# Residue replacements in a minibinder against a SiaC family protein

The target is a SiaC family regulatory phosphoprotein domain-containing protein from Pseudomonadota.

Target sequence: MTDTTLPTVIVLAATSATPEVNFDFAAHRLVLKGEAYPENAAAFFRPLLQAVESWLEEIPAESAPLQLHVALSYFNSSSTKLLFEFFESLNGFAKRGKACELHWYYDADDDISEEFGQEVSLDFPALAVFLTPDLNAC

Starting binder sequence: SMSLKELVKILEEKLKEYGLEDDEDAKEALEFLKEYAEKYDQENVEIFFKGKKMPARQEVKLTIETAEEEPSLLRWNMIQLMKAIREAQQ

Computed backbone of the complex, before any changes:
């Protein structure tokens, strides 16, 4: 493989206000896990989104799906907006033939988080959304 | 500059504007925030939120600002804010 999209890994430890990040591009597996209420959500999330977008621009359209796994027990309003920017971007790439999946994890008794995942699927129909009612399955 | 009560009133106005005034979950979140604002507005109390010092005013303001850019998120963000405040008070 001489492709400039060869693997880059982004690993960020969770903090008291930001989730664990494990983006393994070679494995097509991107994980956000924990809680997200950064004071500056754009400063946290946008560099991550830019890395994902750069990688997706460079891979072939028939590549294996990129999987974004999101297991957040809480996320604040500004983080929700940035998550929607992720979903909108992945949906756009999926429309261009670069398959993307959202794997949405929530507690089984969290009906509101389940509805959120269902609404994402409706809002972003090219993004394949998989709902798992177990935050620990991630 | 705006008080917590004034910000919660803006949330209520946004719920009406976006057609959510009869949504049961949004109503629960709004009533919770109104009660919270009555109790704490005049004390200017900042409460620890998930182990971080964050004023409830600032989180409500972020909820309003996010909804102005993406109205579909208002319901979600109000519910999440209610849950976070309840958890912080435990």
């Amino acid at each position: 493989m001489t492709d400039t999209t060869l693997p880059t890994v982004i690993v960020l430890a969770a903090t008291s206000a930001t989730p664990e990040v494990n983006f393994d591009f070679a494995a097509h597996r991107l994980v956000l896990k924990g809680e997200a209420y950064p004071e500056n959500a754009a400063a946290f999330f946008r560099p991550l989104l830019q890395a994902v977008e750069s990688w997706l621009e460079e891979i072939p359209a028939e590549s294996a799906p990129l999987q974004l796994h999101v297991a957040l027990s809480y996320f604040n309003s500004s983080s929700t907006k940035l998550l929607f920017e992720f979903f909108e971007s992945l949906n756009g790439f999926a429309k261009r033939g670069k398959a993307c999946e959202l794997h949405w994890y929530y507690d089984a008794d969290d009906d509101i988080s389940e509805e959120f995942g269902q609404e994402v699927s409706l809002d972003f129909p090219a993004l394949a959304v998989f709902l798992t009612p177990d935050l620990n399955a991630c | 500059s705006m008080s917590l009560k004034e910000l919660v009133k803006i949330l209520e106005e946004k719920l009406k504007e976006y057609g959510l005034e009869d949504d049961e979950d949004a109503k629960e979140a709004l009533e919770f925030l109104k009660e919270y604002a009555e109790k704490y507005d005049q004390e200017n109390v900042e409460i620890f939120f998930k182990g971080k010092k964050m004023p409830a005013r600032q989180e409500v303001k972020l909820t309003i600002e996010t909804a102005e850019e993406e109205p579909s998120l208002l319901r979600w963000n109000m519910i999440q804010l209610m849950k976070a405040i309840r958890e912080a008070q435990q």

All structures and effects on binding here are computed estimates, presumably reasonable but never measured.

(1) The D25P, E69P mutant is predicted to underperform the starting design by far. Originally, binder Asp25 sits near the like-charged target Glu115, and Glu69 forms a salt bridge with target Lys81. The mutant cannot be placed reliably on the target. Both positions lie in helices, which proline probably disrupts.

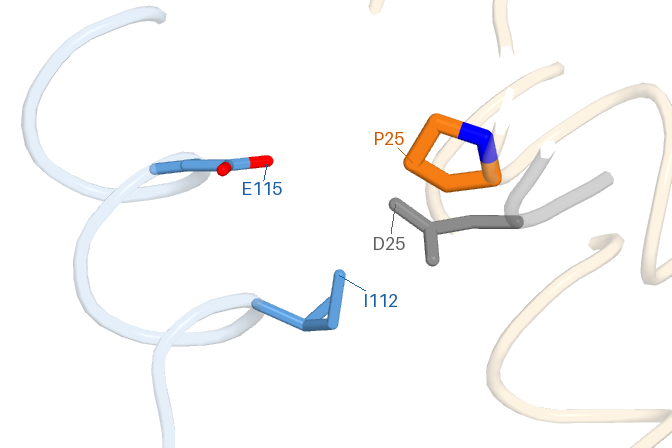
D25P near target Ile112 and Glu115, with the old side chain gray, the new one orange and target residues blue. Only one of the repeated predictions is pictured each time, with dashes for its possible hydrogen bonds; the description keeps to bonds found in a majority of the models.

(2) The binder with L62F and E70Y is a far stronger predicted hit than the start. In helix 3, Leu62 only grazes target Ser77, whereas Phe62 rests against Ser77 and Ser78. Loop residue Glu70 has no lasting partner, but Tyr70 lies across target Lys81, Phe84, Glu85 and Glu88, hydrogen-bonding to the last. This added coverage plausibly helps, and both replacements are carried forward.

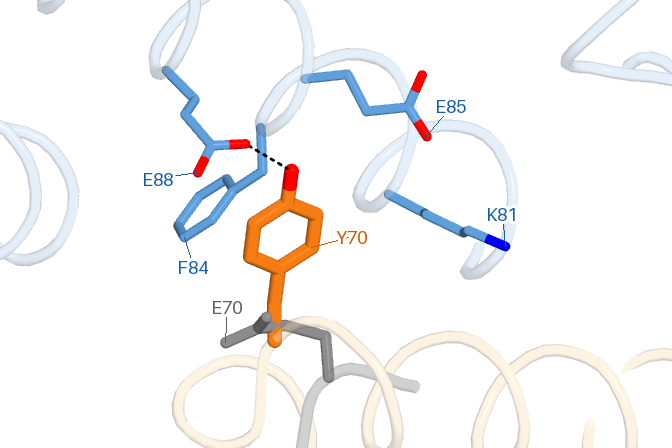
E70Y with target Lys81, Phe84, Glu85 and Glu88.

(3) With Y70R and I79Q, the binder is expected to bind far less tightly than the best design so far. Arg70 reaches target Phe84 and forms a salt bridge with Glu88, but gives up the ring's packing against Lys81 and Glu85. In helix 4, Gln79 still meets target Ile112, though a polar amide probably suits it less than isoleucine does.

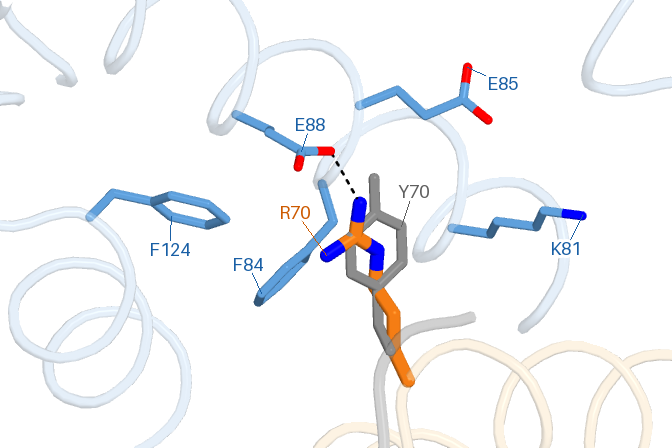
Y70R with target Lys81, Phe84, Glu85 and Glu88.

(4) The T66Q, N77H mutant is predicted to fall far short of the best design so far. Binder Thr66, in helix 3, hydrogen-bonds to the backbone of target Ser77, and Asn77, in helix 4, to target Thr80. No dependable binding arrangement emerges for the mutant, perhaps because these sites lack room for larger side chains.

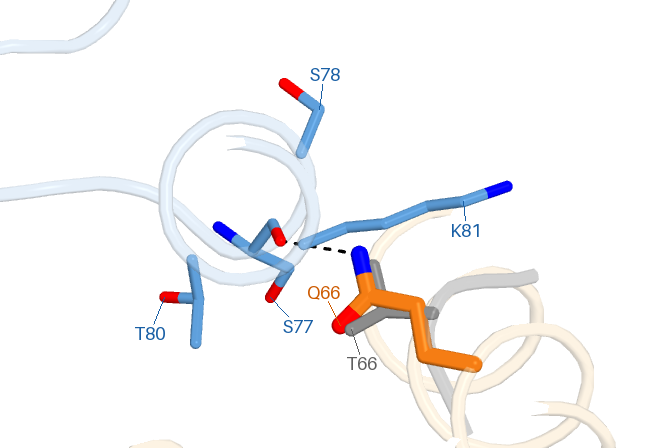
T66Q with target Ser77, Ser78, Thr80 and Lys81.

(5) S72Q and W76M, both in helix 4, give a stronger predicted hit. Gln72 keeps serine's contact with target Glu119 and hydrogen bond to Asp123, and its extra length reaches Phe84. Met76 loses tryptophan's contact with target Ile112 but stays against Glu115, Phe116 and Glu119, where flexibility may help. Both are carried forward.

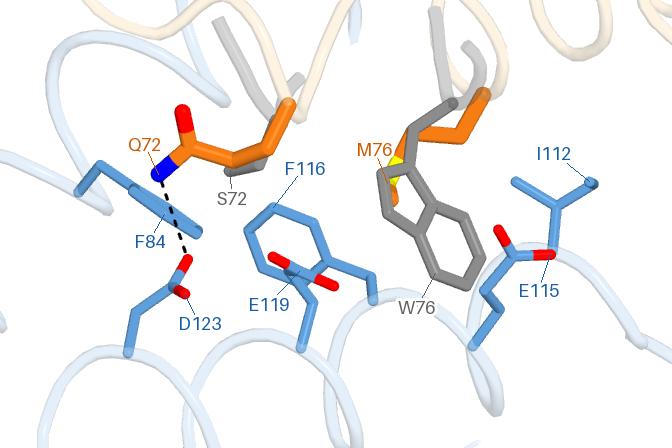
W76M and S72Q with target Phe84, Ile112, Glu115, Phe116, Glu119 and Asp123.

(6) With F62L and E69K, the binder is expected to bind about as tightly as the best design so far. Leu62 touches target Ser78 as phenylalanine does, while Lys69 leaves target Lys81 and turns a like-charge pairing with Glu85 into a salt bridge. The effects may be small or may cancel, and neither replacement is kept.

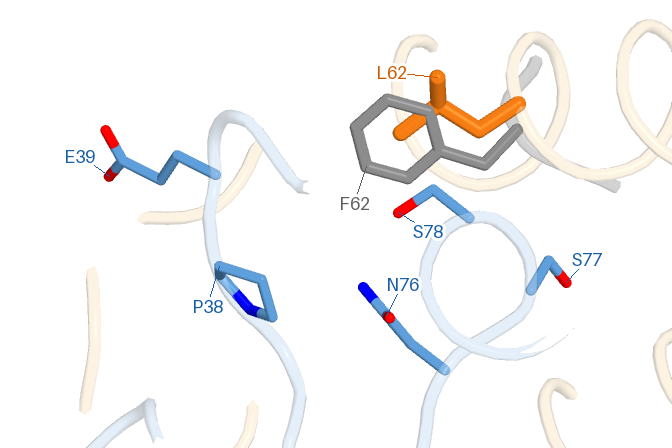
F62L with target Asn76, Ser77 and Ser78.

(7) The T66Q, A84I mutant is predicted to underperform by a wide margin. Gln66 retains the bond to the target Ser77 backbone and additionally touches Thr80, while binder Glu69 leaves target Lys81. In helix 4, Ile84 meets target Tyr74 as alanine does. Crowding around Gln66 is possible, but the contacts do not clearly explain the loss.

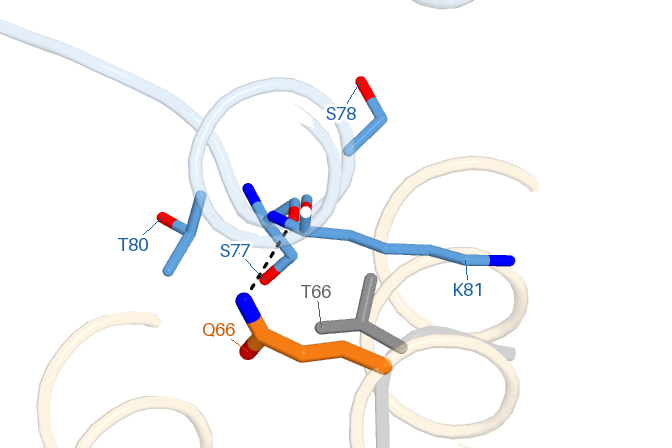
T66Q with target Ser77, Ser78, Thr80 and Lys81.

(8) The binder with K50E and F62L is a weaker predicted hit. Loop residue Lys50 forms a salt bridge with target Glu35, whereas Glu50 sets two negative charges together. Leu62 stays on target Ser78, and binder Asn77 loses its packing against target Thr80. The charge reversal is the likelier cause, though it is not tested alone.

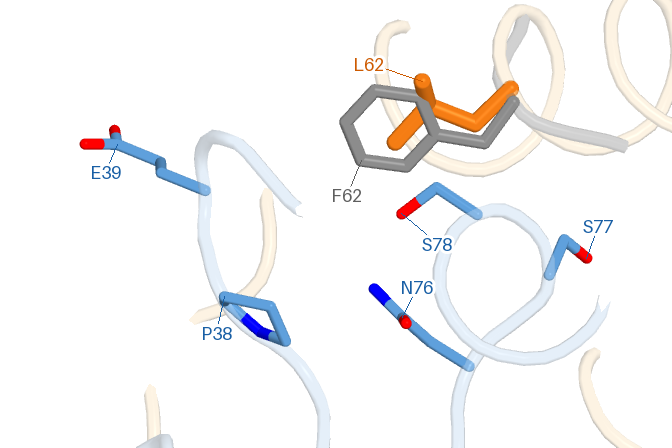
F62L with target Asn76, Ser77 and Ser78.

(9) With F62V and Q72V, the binder is expected to bind less tightly. Val62 keeps target Ser78 and adds Ser77. Val72 still lies against target Phe84 and Glu119, but its nonpolar side chain cannot hydrogen-bond to Asp123, which may contribute to the decline.

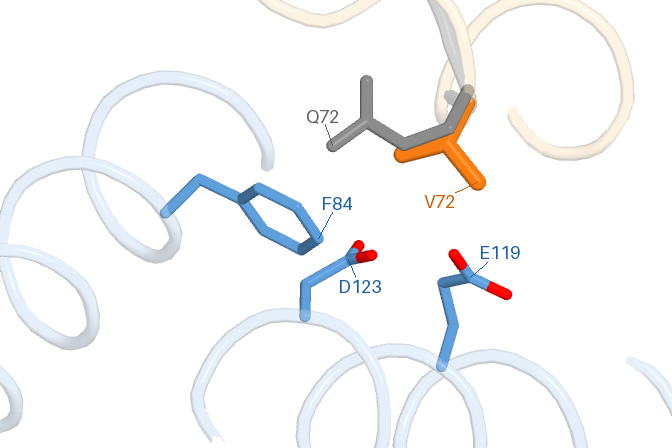
Q72V with target Phe84, Glu119 and Asp123.

(10) The M76F, Q80R mutant is predicted to roughly match the best design so far. Phe76 keeps target Phe116 and trades Glu115 and Glu119 for the hydrophobic Phe75 and Ile112. One helical turn along, Arg80 retains glutamine's contact with target Ile112 and adds Phe75. The exchange appears even, and neither replacement is kept.

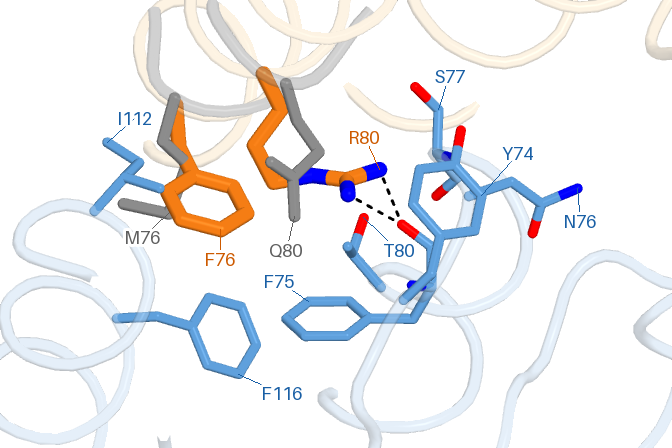
M76F and Q80R with target Phe75, Ile112 and Phe116.

(11) T66H and M76Y give a far weaker predicted hit. His66 adds hydrogen bonding to target Ser77, and Tyr76 shifts from target Glu115 and Glu119 toward Phe75, Thr80 and Ile112. However, binder Thr63 loses its bond to target Ser77, and binder Phe62 and Glu69 lose packing. The added bulk may displace helix 3.

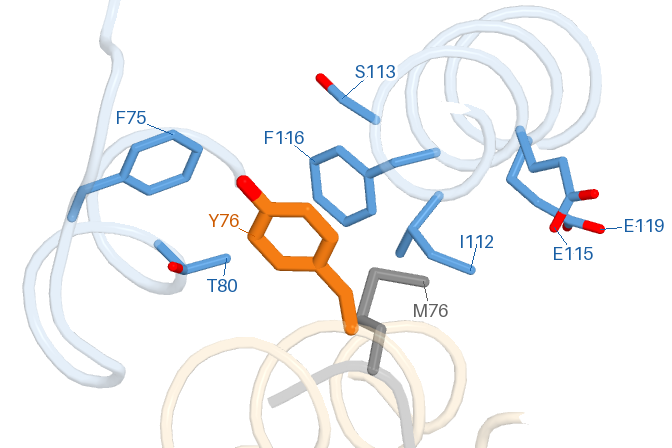
M76Y with target Phe75, Thr80, Ile112 and Phe116.

(12) With F62E and N77F, the binder is expected to bind far less tightly. Glu62 only brushes target Ser78, where phenylalanine packs. Phe77 remains against target Ser77 and Thr80 but lacks asparagine's hydrogen bond to the latter. Binder Tyr70 also loses its bond to target Glu88, suggesting that the disturbance spreads.

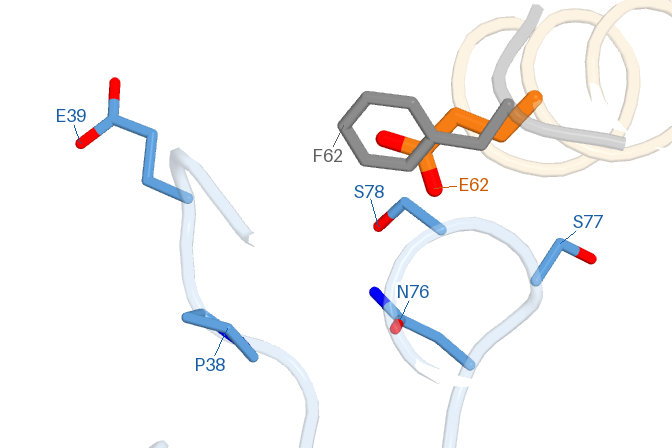
F62E with target Asn76, Ser77 and Ser78.

(13) The F62T, L73V mutant is predicted to underperform heavily. Thr62 keeps target Ser78 and adds Ser77. In helix 4, Leu73 spans target Thr80, Phe84 and Phe116, but the shorter Val73 misses Phe116. This probably leaves a hydrophobic patch underfilled, and valine is also less suited to helices.

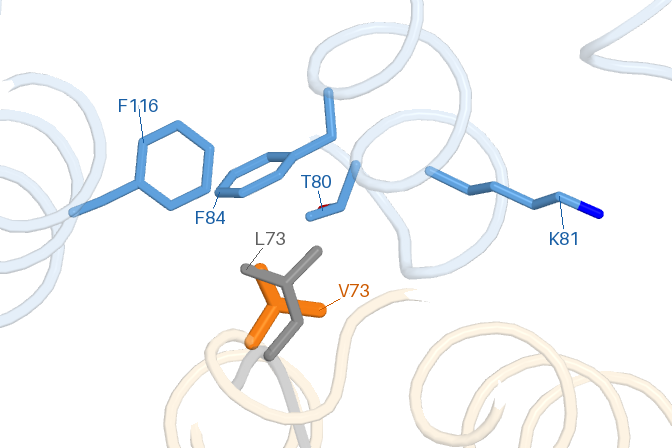
L73V with target Thr80, Phe84 and Phe116.

(14) The binder with F62D and A84I is a stronger predicted hit. Their target partners remain Ser78 and Tyr74, respectively, and binder Met76 gains target Ile112. Aspartate may suit the polar serine, and isoleucine may cover more of the tyrosine ring, but the contacts do not settle which matters. Both are carried forward.

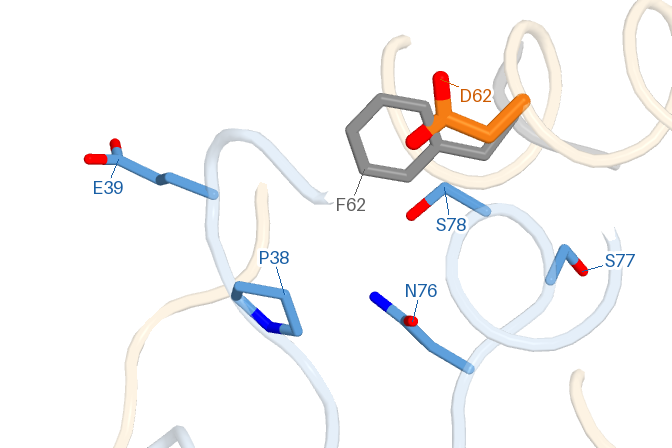
F62D with target Asn76, Ser77 and Ser78.

(15) With L73Y and K83E, the binder is expected to bind far less tightly than the best design so far. Tyr73 leaves target Thr80 to reach Glu119 and hydrogen-bond to Asp123, apparently pushing binder Gln72 off target Phe84 and Glu119. Farther along helix 4, Lys83 only skims target Ile112, and Glu83 has no consistent partner.

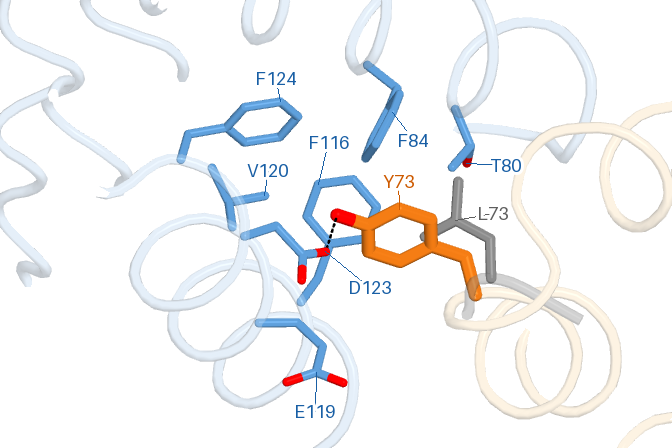
L73Y with target Thr80, Phe84, Phe116, Glu119 and Asp123.

(16) The E69P, L73A mutant is predicted to underperform by far. Pro69 removes a negative charge near target Glu85 and Glu88 but may distort helix 3, where Asp62 and Thr63 lose their grip on target Ser78 and Ser77. Ala73 keeps only target Phe84, giving up Thr80 and Phe116.

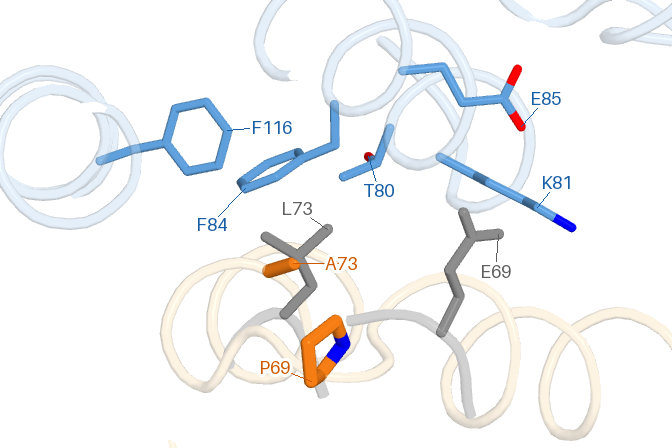
L73A and E69P with target Thr80, Phe84, Glu85 and Phe116.

(17) F49R and N77Q give a weaker predicted hit. In strand 1, Arg49 preserves the contact with target Tyr74 and adds a salt bridge to Glu35. The longer Gln77 hydrogen-bonds to the target Ser77 backbone instead of Thr80, and binder Leu73 also leaves that threonine. These losses may outweigh the new bridge.

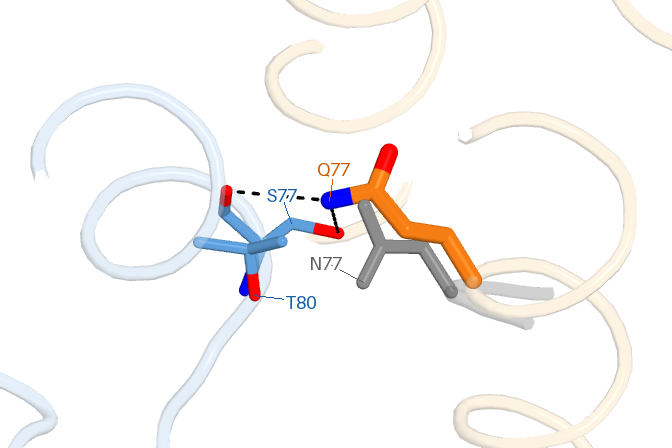
N77Q with target Ser77 and Thr80.

(18) With Y70D and Q72R, the binder is expected to bind far less tightly. Asp70 replaces the tyrosine's broad packing with a like charge beside target Glu88. Arg72 pairs with that glutamate but abandons target Phe84, Glu119 and Asp123, while binder Thr66 loses its bond to target Ser77. The salt bridge seems poor compensation.

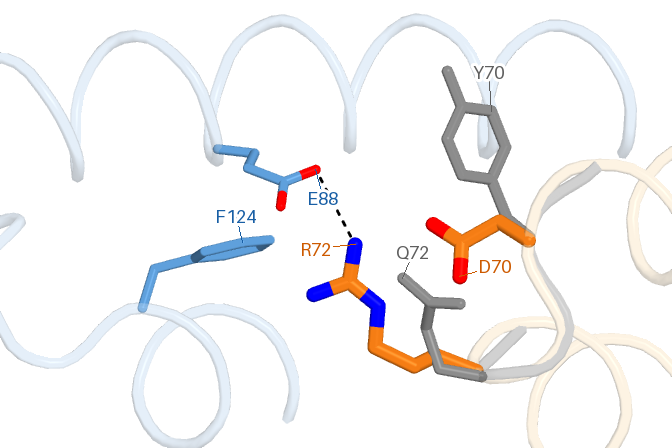
Q72R and Y70D with target Glu88 and Phe124, the old binder overlaid on the new pose.

The best design overall is mutant 14, which differs from the start by L62D, E70Y, S72Q, W76M and A84I and is predicted to bind far more tightly.

Final sequence: SMSLKELVKILEEKLKEYGLEDDEDAKEALEFLKEYAEKYDQENVEIFFKGKKMPARQEVKDTIETAEEYPQLLRMNMIQLMKIIREAQQ

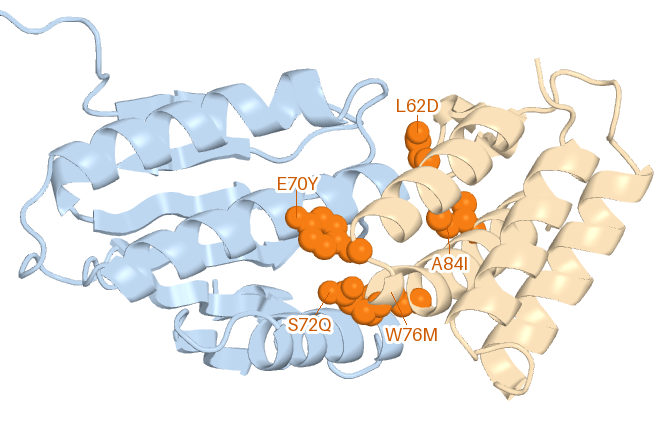
The whole final complex, with the target pale blue, the binder pale orange and side chains that differ from the start as orange spheres.

Because replacements come in pairs, single-position preferences are inferences. The predictions favor a binder that covers target Phe84 and Phe116 and hydrogen-bonds around their edges. This means tyrosine at binder position 70, bonding to target Glu88, glutamine at 72, bonding to target Asp123, and leucine at 73, touching both rings. Methionine suits position 76, where phenylalanine is comparable alongside Arg80.

They also favor compact polar residues facing target Ser77 and Thr80, namely binder Thr63, Thr66 and Asn77, and a positive charge at binder position 50 opposite target Glu35. Binder position 62 accepts varied chemistry, with aspartate faring best in combination with Ile84 against target Tyr74.

On the binder, the predictions disfavor helical prolines, larger side chains at 66 or 77, smaller or bulkier ones at 73, and charged residues in place of Tyr70. An added salt bridge or hydrogen bond does not appear to repay the loss of this central fit.